Interviewer: What surface of the target does this binder cover?

Designer: A mostly helical face of a peptidoglycan-binding protein from Myxococcota, where leucines lie among glutamates, beside a loop with adjacent prolines. All the structures and mutation effects here come from computer prediction, not measurement.

Interviewer: The target sequence is: MNSRSMLDALGYGTDRRELERFQRDYNRLPPKRLLPLTGRFDEATAQAIELAYESRELFKLARDGV

The starting nanobody, numbered sequentially along its chain, is: QVQLQESGGGLVQPGGSLRLSCAASGSTSSIAIMGWYRQVPGKERELVATIGRLGFTTFADSARGRFTISRGNAKNTVYLQMNNLKPEDTAVYYCWSAALLGGIRETWGQGTQVTVSS

A model of the two together, with the target as the first chain:
Amino acid sequence: MNSRSMLDALGYGTDRRELERFQRDYNRLPPKRLLPLTGRFDEATAQAIELAYESRELFKLARDGV
Amino acid sequence: QVQLQESGGGLVQPGGSLRLSCAASGSTSSIAIMGWYRQVPGKERELVATIGRLGFTTFADSARGRFTISRGNAKNTVYLQMNNLKPEDTAVYYCWSAALLGGIRETWGQGTQVTVSS
């Protein structure tokens, strides 16, 4: 499974706006993270998607602010 | 419910290598993410590297290419291999974990000093 499929499974599209939305949501993971809000599918973002997908229960809890 | 114990810090010359270890105990099956942060006095802790249960990793730009992170799942130990060390890597390195225990539970280790100096 590649990072684009993982992004889709997490509920994000692949356009610039959607990638930027993922980057913002990822930065809500504790402790503080500073993934640049580029809206681009760069290496740092691909790695972040993979980690978030692997730990998706934790990611969704952090994203939803509960 | 999760405890973290770091080891492996010390003094090393520029260009050298160190391997940090972090052993987790307690409710370790609940740990989703582990990683390393570092802190220079007077500054906030900054991300170095993280690793998930299945081995996916993230790195700060300053660490990518020079450091590696790995996890021995059976022992719930995380290793940070630091190569080509520079004086700018001097800091207290903290192990960190996030567990799912009825919510997100963060645990921090006590820290281990890494000093890169001639």

How do they meet?

Designer: The binder's CDR2 loop makes backbone hydrogen bonds to target Glu54. Ile33 in CDR1 rests against target Leu51 and Ser55, while CDR3 and nearby framework residues cover target Leu58, Leu61, Pro30 and Pro31.

Interviewer: What happens with G55Y and I104L?

Designer: Predicted affinity falls sharply. Binder Gly55 originally hydrogen-bonds to target Glu54, and Ile104 in CDR3 covers target Leu58, Leu61 and Ala62. The mutant cannot be placed reliably. Tyrosine may crowd CDR2, but either mutation could be responsible.

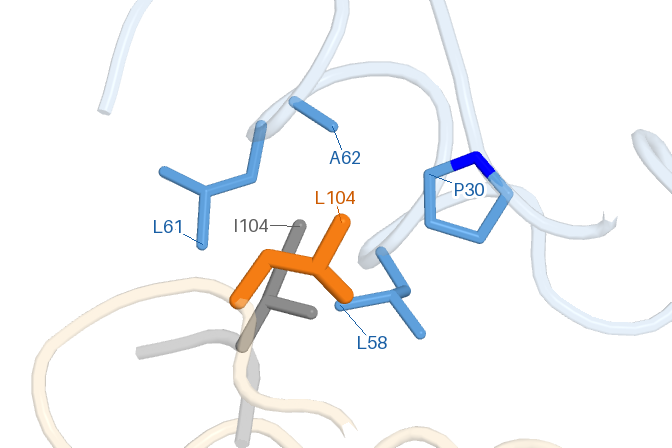
I104L near target Pro30, Leu58, Leu61 and Ala62, with the old side chain gray, the new one orange and target residues blue. Only one of the repeated predictions is pictured each time, with dashes for its possible hydrogen bonds; a bond that most other predictions lack is treated as absent in the text.

Interviewer: And T57S?

Designer: It is predicted to be neutral. Threonine and serine at this CDR2 position both just graze target Gln47, so the methyl group seems to matter little. The starting design stays.

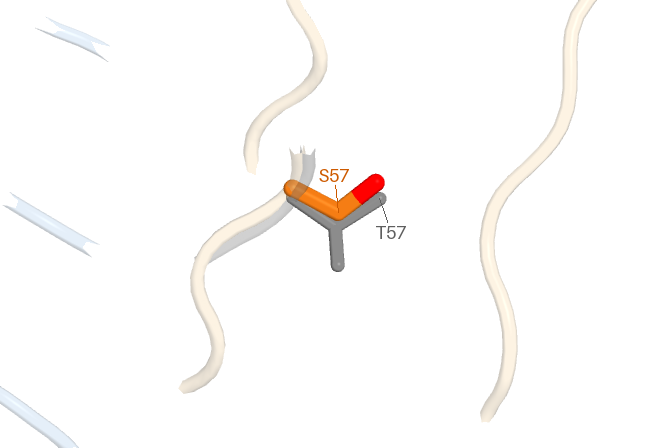
T57S, with no target residue close enough to draw.

Interviewer: What about G55A with T58G?

Designer: That design is far less likely to bind, by the model, and its placement is uncertain. Glycine removes the CDR2 side chain lying against target Gln47 and Leu51, while alanine may strain the backbone that bonds to target Glu54.

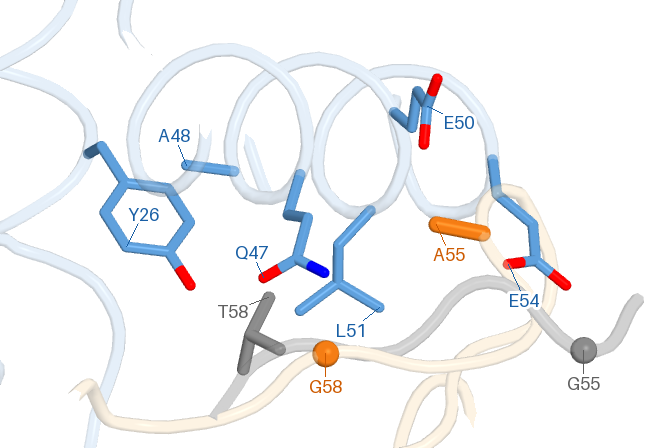
T58G and G55A overlaid on the earlier pose, near target Gln47, Leu51 and Glu54.

Interviewer: How do L54K and T57S fare together?

Designer: Predicted affinity rises, making this the best design so far. Like the leucine, binder Lys54 lies against target Glu54 and bonds to it through the backbone, while Ser57 still grazes target Gln47. Since T57S alone is neutral, lysine is the likelier cause. Its positive charge may suit this acidic patch, although no salt bridge appears.

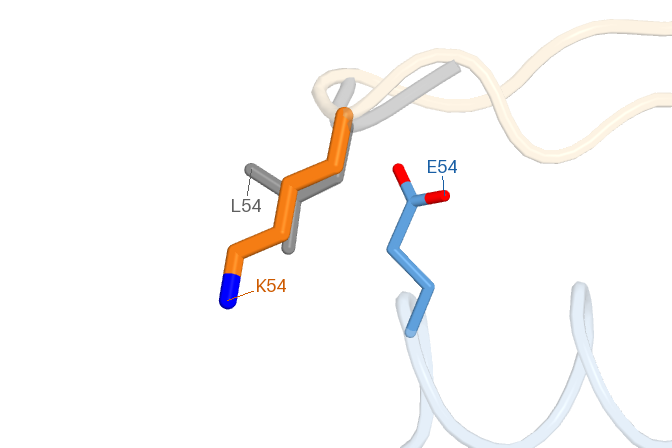
L54K beside target Glu54.

Interviewer: From there, what do A32N and K54N do?

Designer: They are predicted to be strongly deleterious, leaving no dependable model of the complex. Beforehand, Ala32 in CDR1 touches target Leu58. Asparagine may be too large there, and the other mutation removes the positive charge beside target Glu54.

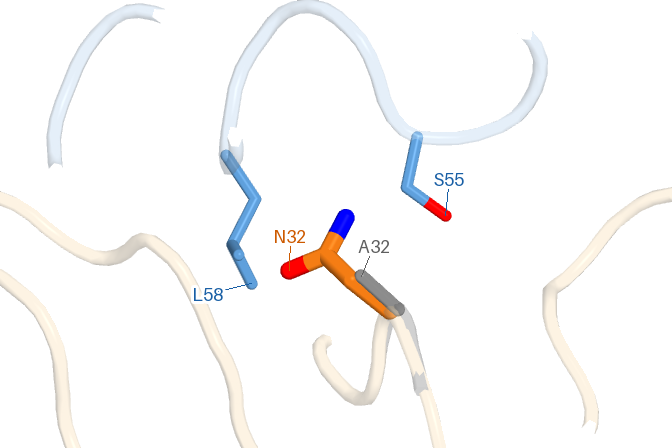
A32N overlaid on the earlier pose, near target Ser55 and Leu58.

Interviewer: And A98K alone?

Designer: Predicted affinity drops steeply. Ala98 in CDR3 only brushes target Leu58, and the lysine design has no trustworthy placement. The likely difficulty is burying a charge among the target's leucines and prolines.

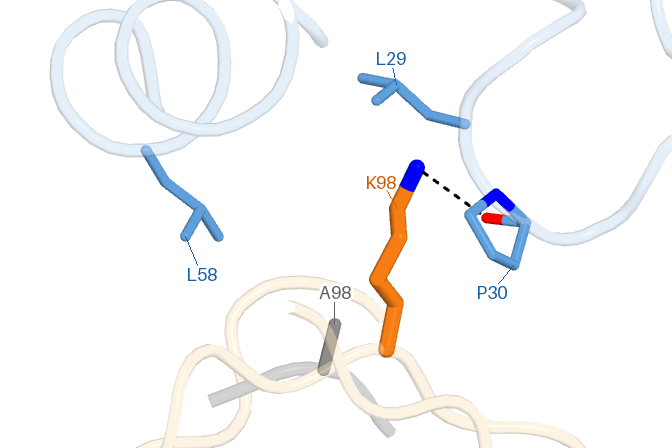
A98K near target Leu29, Pro30 and Leu58.

Interviewer: What does T58L do?

Designer: By the model, binding becomes much less likely. Binder Thr58 sits against target Gln47 and Leu51. Leucine keeps Gln47 but trades Leu51 for target Tyr26 and Ala48, suggesting that the longer side chain cannot settle into the same spot.

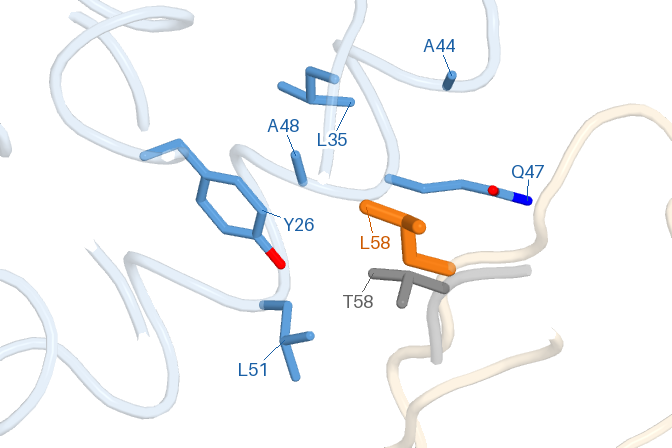
T58L among target Tyr26, Gln47, Ala48 and Leu51.

Interviewer: How about I33V with G52T?

Designer: Predicted affinity falls a long way, and the new contacts are uncertain. Valine shortens the side chain reaching target Leu51 and Ser55. Gly52 in CDR2 skims target Leu51 and Glu54, where threonine may lack room. Their effects cannot be separated.

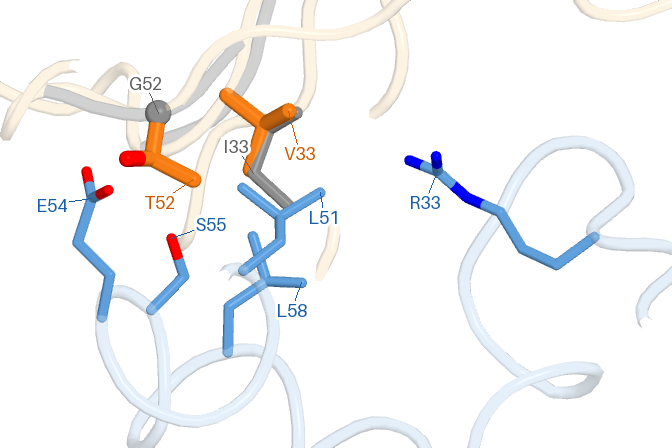
I33V and G52T overlaid on the earlier pose, near target Leu51, Glu54 and Ser55.

Interviewer: What does T58V do?

Designer: It is predicted to be beneficial and is carried forward. Valine keeps threonine's branched shape and its contacts with target Gln47 and Leu51, but replaces the hydroxyl with a methyl, which probably suits that leucine better. Elsewhere, framework Arg64 gains a salt bridge to target Glu43 and leaves target Ala44, while binder Ala32 eases away from target Leu58.

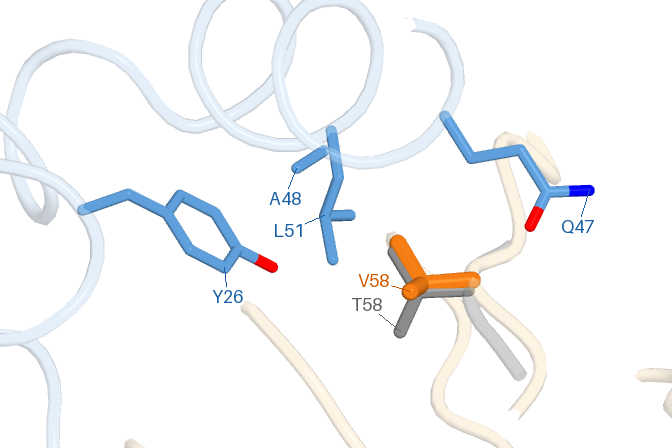
T58V among target Tyr26, Gln47, Ala48 and Leu51.

Interviewer: And K54G with S57E?

Designer: The pair is predicted to be highly deleterious, with no clear binding arrangement. Glycine removes the side chain lying against target Glu54, and glutamate replaces the serine near target Gln47. Both make CDR2 more negative, plausibly a poor match for an acidic helix.

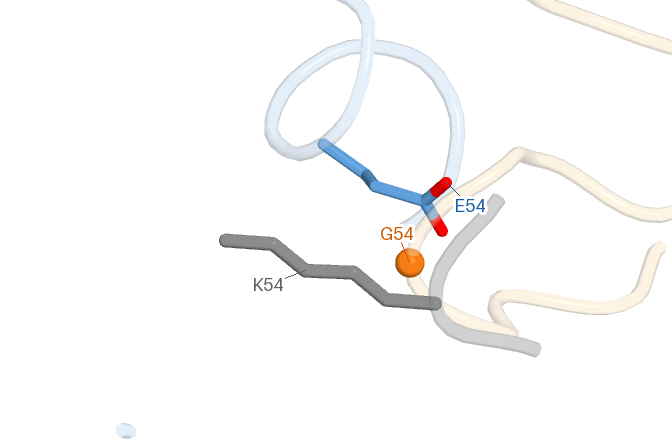
K54G overlaid on the earlier pose, beside target Glu54.

Interviewer: What about V58L with E106D?

Designer: Predicted affinity falls sharply, and the binder cannot be positioned with confidence. Leucine replaces the valine against target Gln47 and Leu51, and its earlier result here makes it a suspect. Aspartate also shortens the CDR3 side chain touching target Pro30.

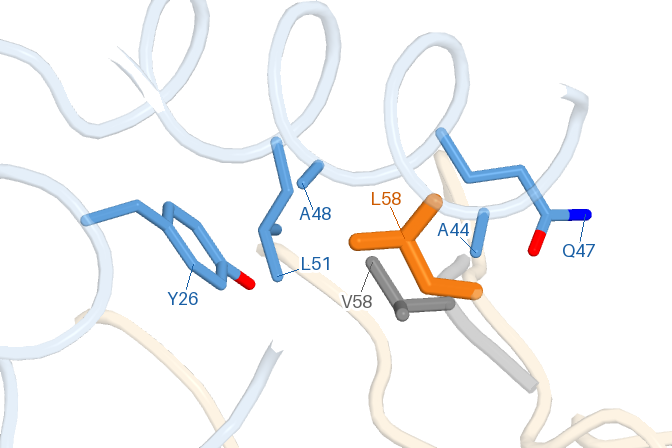
V58L overlaid on the earlier pose, near target Tyr26, Gln47 and Leu51.

Interviewer: How do R53E and E106I fare?

Designer: The model makes this design far less likely to bind. Binder position 53 keeps its backbone bond to target Glu54, and position 106 still touches target Pro30. Elsewhere, binder Tyr37 gains a hydrogen bond to the target Lys32 backbone, and binder Thr50 meets target Leu51. However, binder Ile33 loses Leu51, binder Phe56 loses target Met6, and framework Glu44 loses its salt bridge to target Arg33. Reversing a charge near target Glu54 may contribute to this shift.

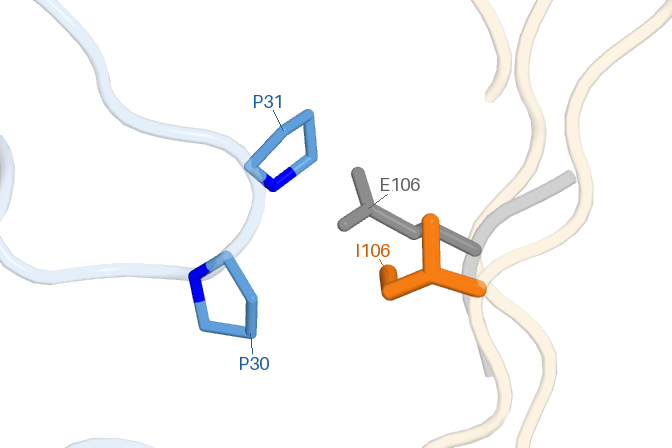
E106I beside target Pro30 and Pro31.

Interviewer: And A32G with G55S?

Designer: There is a large fall in predicted affinity, with no reliable complex. In the best design so far, binder Ala32 only brushes target Ser55 and Leu58, and binder Gly55 brushes target Glu54, so contacts explain little. Loop shape may matter, since glycine permits backbone angles that other residues resist.

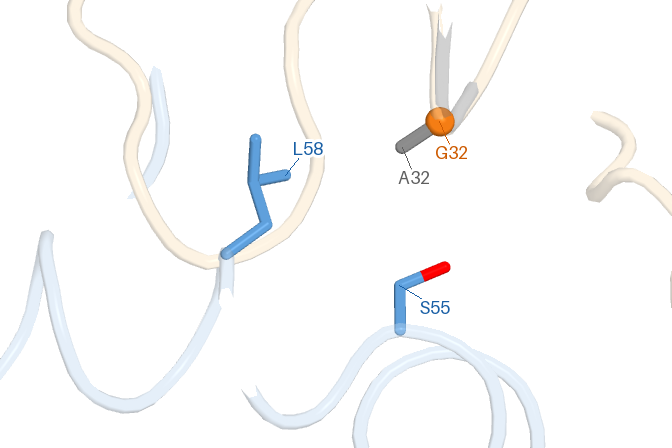
A32G overlaid on the earlier pose, near target Ser55 and Leu58.

Interviewer: What about A32S with A98L?

Designer: Predicted affinity rises, and both mutations are kept. Where the alanines made only glancing contact, binder Ser32 hydrogen-bonds to target Ser55, and binder Leu98 nestles against target Pro30 and Leu58. Binder Trp96 gives up its contact with Pro30. Leucine seems to suit a nonpolar space where lysine does not, though either mutation could supply the gain.

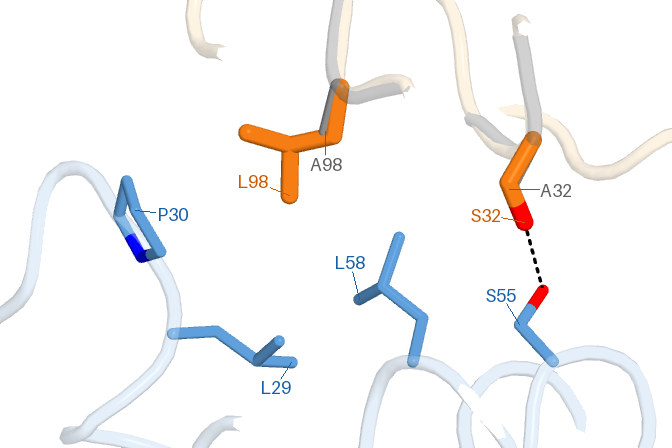
A98L and A32S near target Leu29, Pro30, Ser55 and Leu58.

Interviewer: What does I33P do?

Designer: It is predicted to be severely deleterious, and its contacts cannot be trusted. Proline lacks isoleucine's reach toward target Leu51 and Ser55, and its ring restricts the backbone, possibly distorting CDR1.

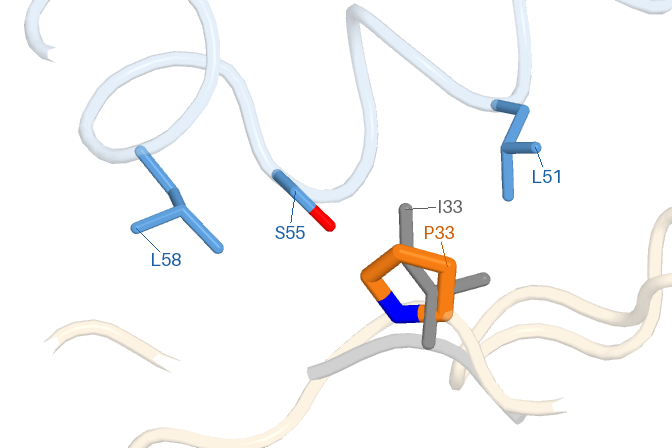
I33P near target Leu51, Ser55 and Leu58.

Interviewer: And F59L?

Designer: Predicted affinity falls. This CDR2 position bonds to target Gln47 through its backbone with either residue, so the contacts do not explain the loss. The aromatic ring may help support the loop.

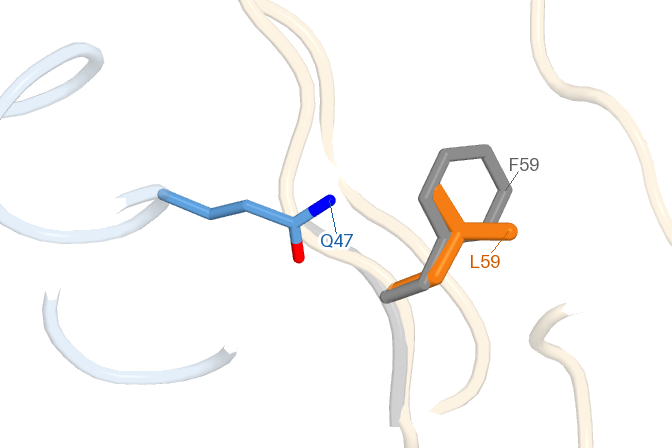
F59L beside target Gln47.

Interviewer: How about I33V with S57D?

Designer: Binding is much less likely, by the model, and no convincing arrangement emerges. Valine again trims the side chain against target Leu51 and Ser55, while aspartate puts a negative charge near target Gln47. Both echo earlier losses, but neither is isolated.

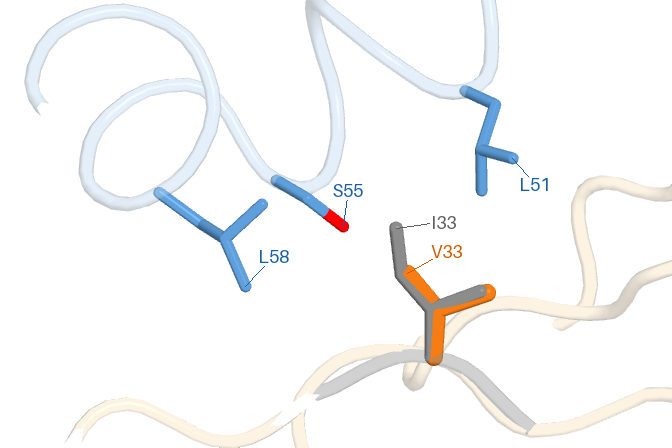
I33V overlaid on the earlier pose, near target Leu51, Ser55 and Leu58.

Interviewer: What happens with S57T and V58T?

Designer: Predicted affinity drops steeply, leaving the placement in doubt. Binder position 57 only grazed target Gln47, so returning a hydroxyl beside target Leu51 at position 58 seems the likelier cost. Yet the starting design has both threonines, and the contacts do not explain so large a fall.

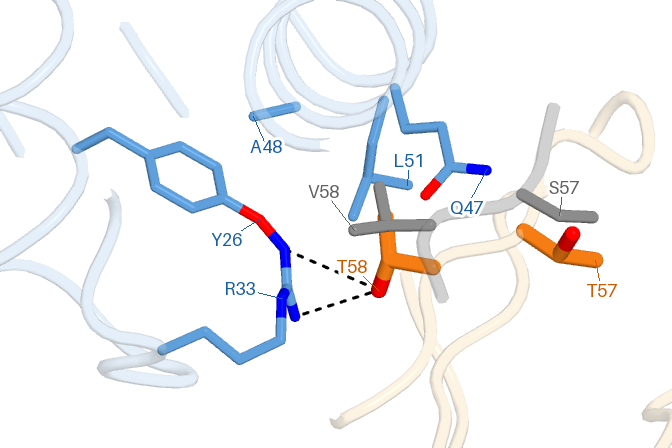
V58T and S57T near target Tyr26, Gln47 and Leu51.

Interviewer: And F59S with W96L?

Designer: They are predicted to be deleterious. Leu96 in CDR3 retains tryptophan's contact with target Pro31, but binder Ser59 loses the backbone bond to target Gln47. Although binder Gly55 regains its bond to target Glu54, framework Tyr37 loses target Leu34, and framework Arg64 loses its packing and salt bridge with target Glu43. The framework side of the interface appears to loosen.

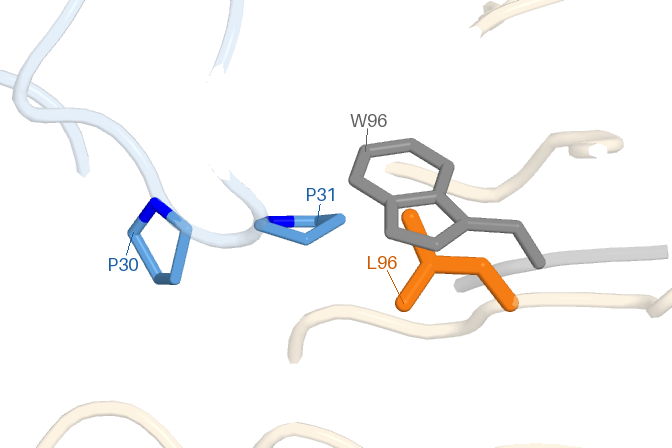
W96L beside target Pro30 and Pro31.

Interviewer: Which design is best overall?

Designer: The one carrying A32S, L54K, T57S, T58V and A98L. Its predicted affinity is far above the start's, and its interface is modelled with confidence. Its sequence is: QVQLQESGGGLVQPGGSLRLSCAASGSTSSISIMGWYRQVPGKERELVATIGRKGFSVFADSARGRFTISRGNAKNTVYLQMNNLKPEDTAVYYCWSLALLGGIRETWGQGTQVTVSS

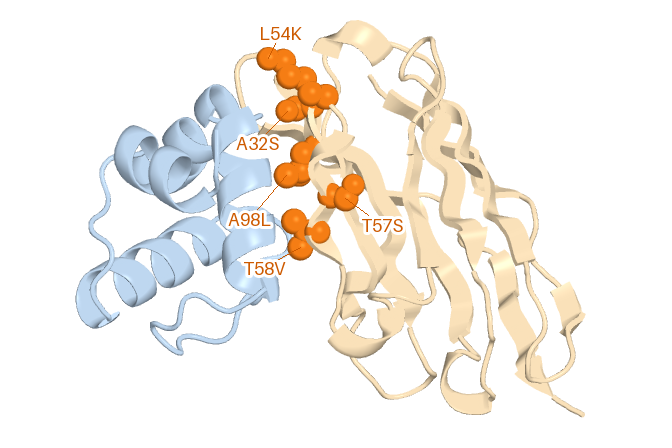
The whole final complex, with the target pale blue, the binder pale orange and side chains that differ from the start as orange spheres.

Interviewer: So what does this target want from a binder?

Designer: The predictions favor nonpolar side chains of the right size over its leucines and prolines. Binder Ile33 and Val58 cover target Leu51, and binder Leu98, Leu100 and Ile104 surround target Leu58. The binder's aromatic Tyr37, Trp96 and Trp108 meet target Pro31.

Around that core, they favor backbone hydrogen bonds from binder Arg53, Lys54 and Phe56 to target Glu54, with positive side chains at 53 and 54. A small serine at binder position 32 reaches target Ser55, and phenylalanine is preferred at 59, by target Gln47. Framework Glu44 and Arg64 add salt bridges to target Arg33 and Glu43, respectively.

In the binder, the predictions argue against leucine at 58, lysine at 98, proline at 33 and leucine at 59. They also discourage adding acidic residues to CDR2 or replacing its Gly52 and Gly55, though that evidence comes only from paired mutations.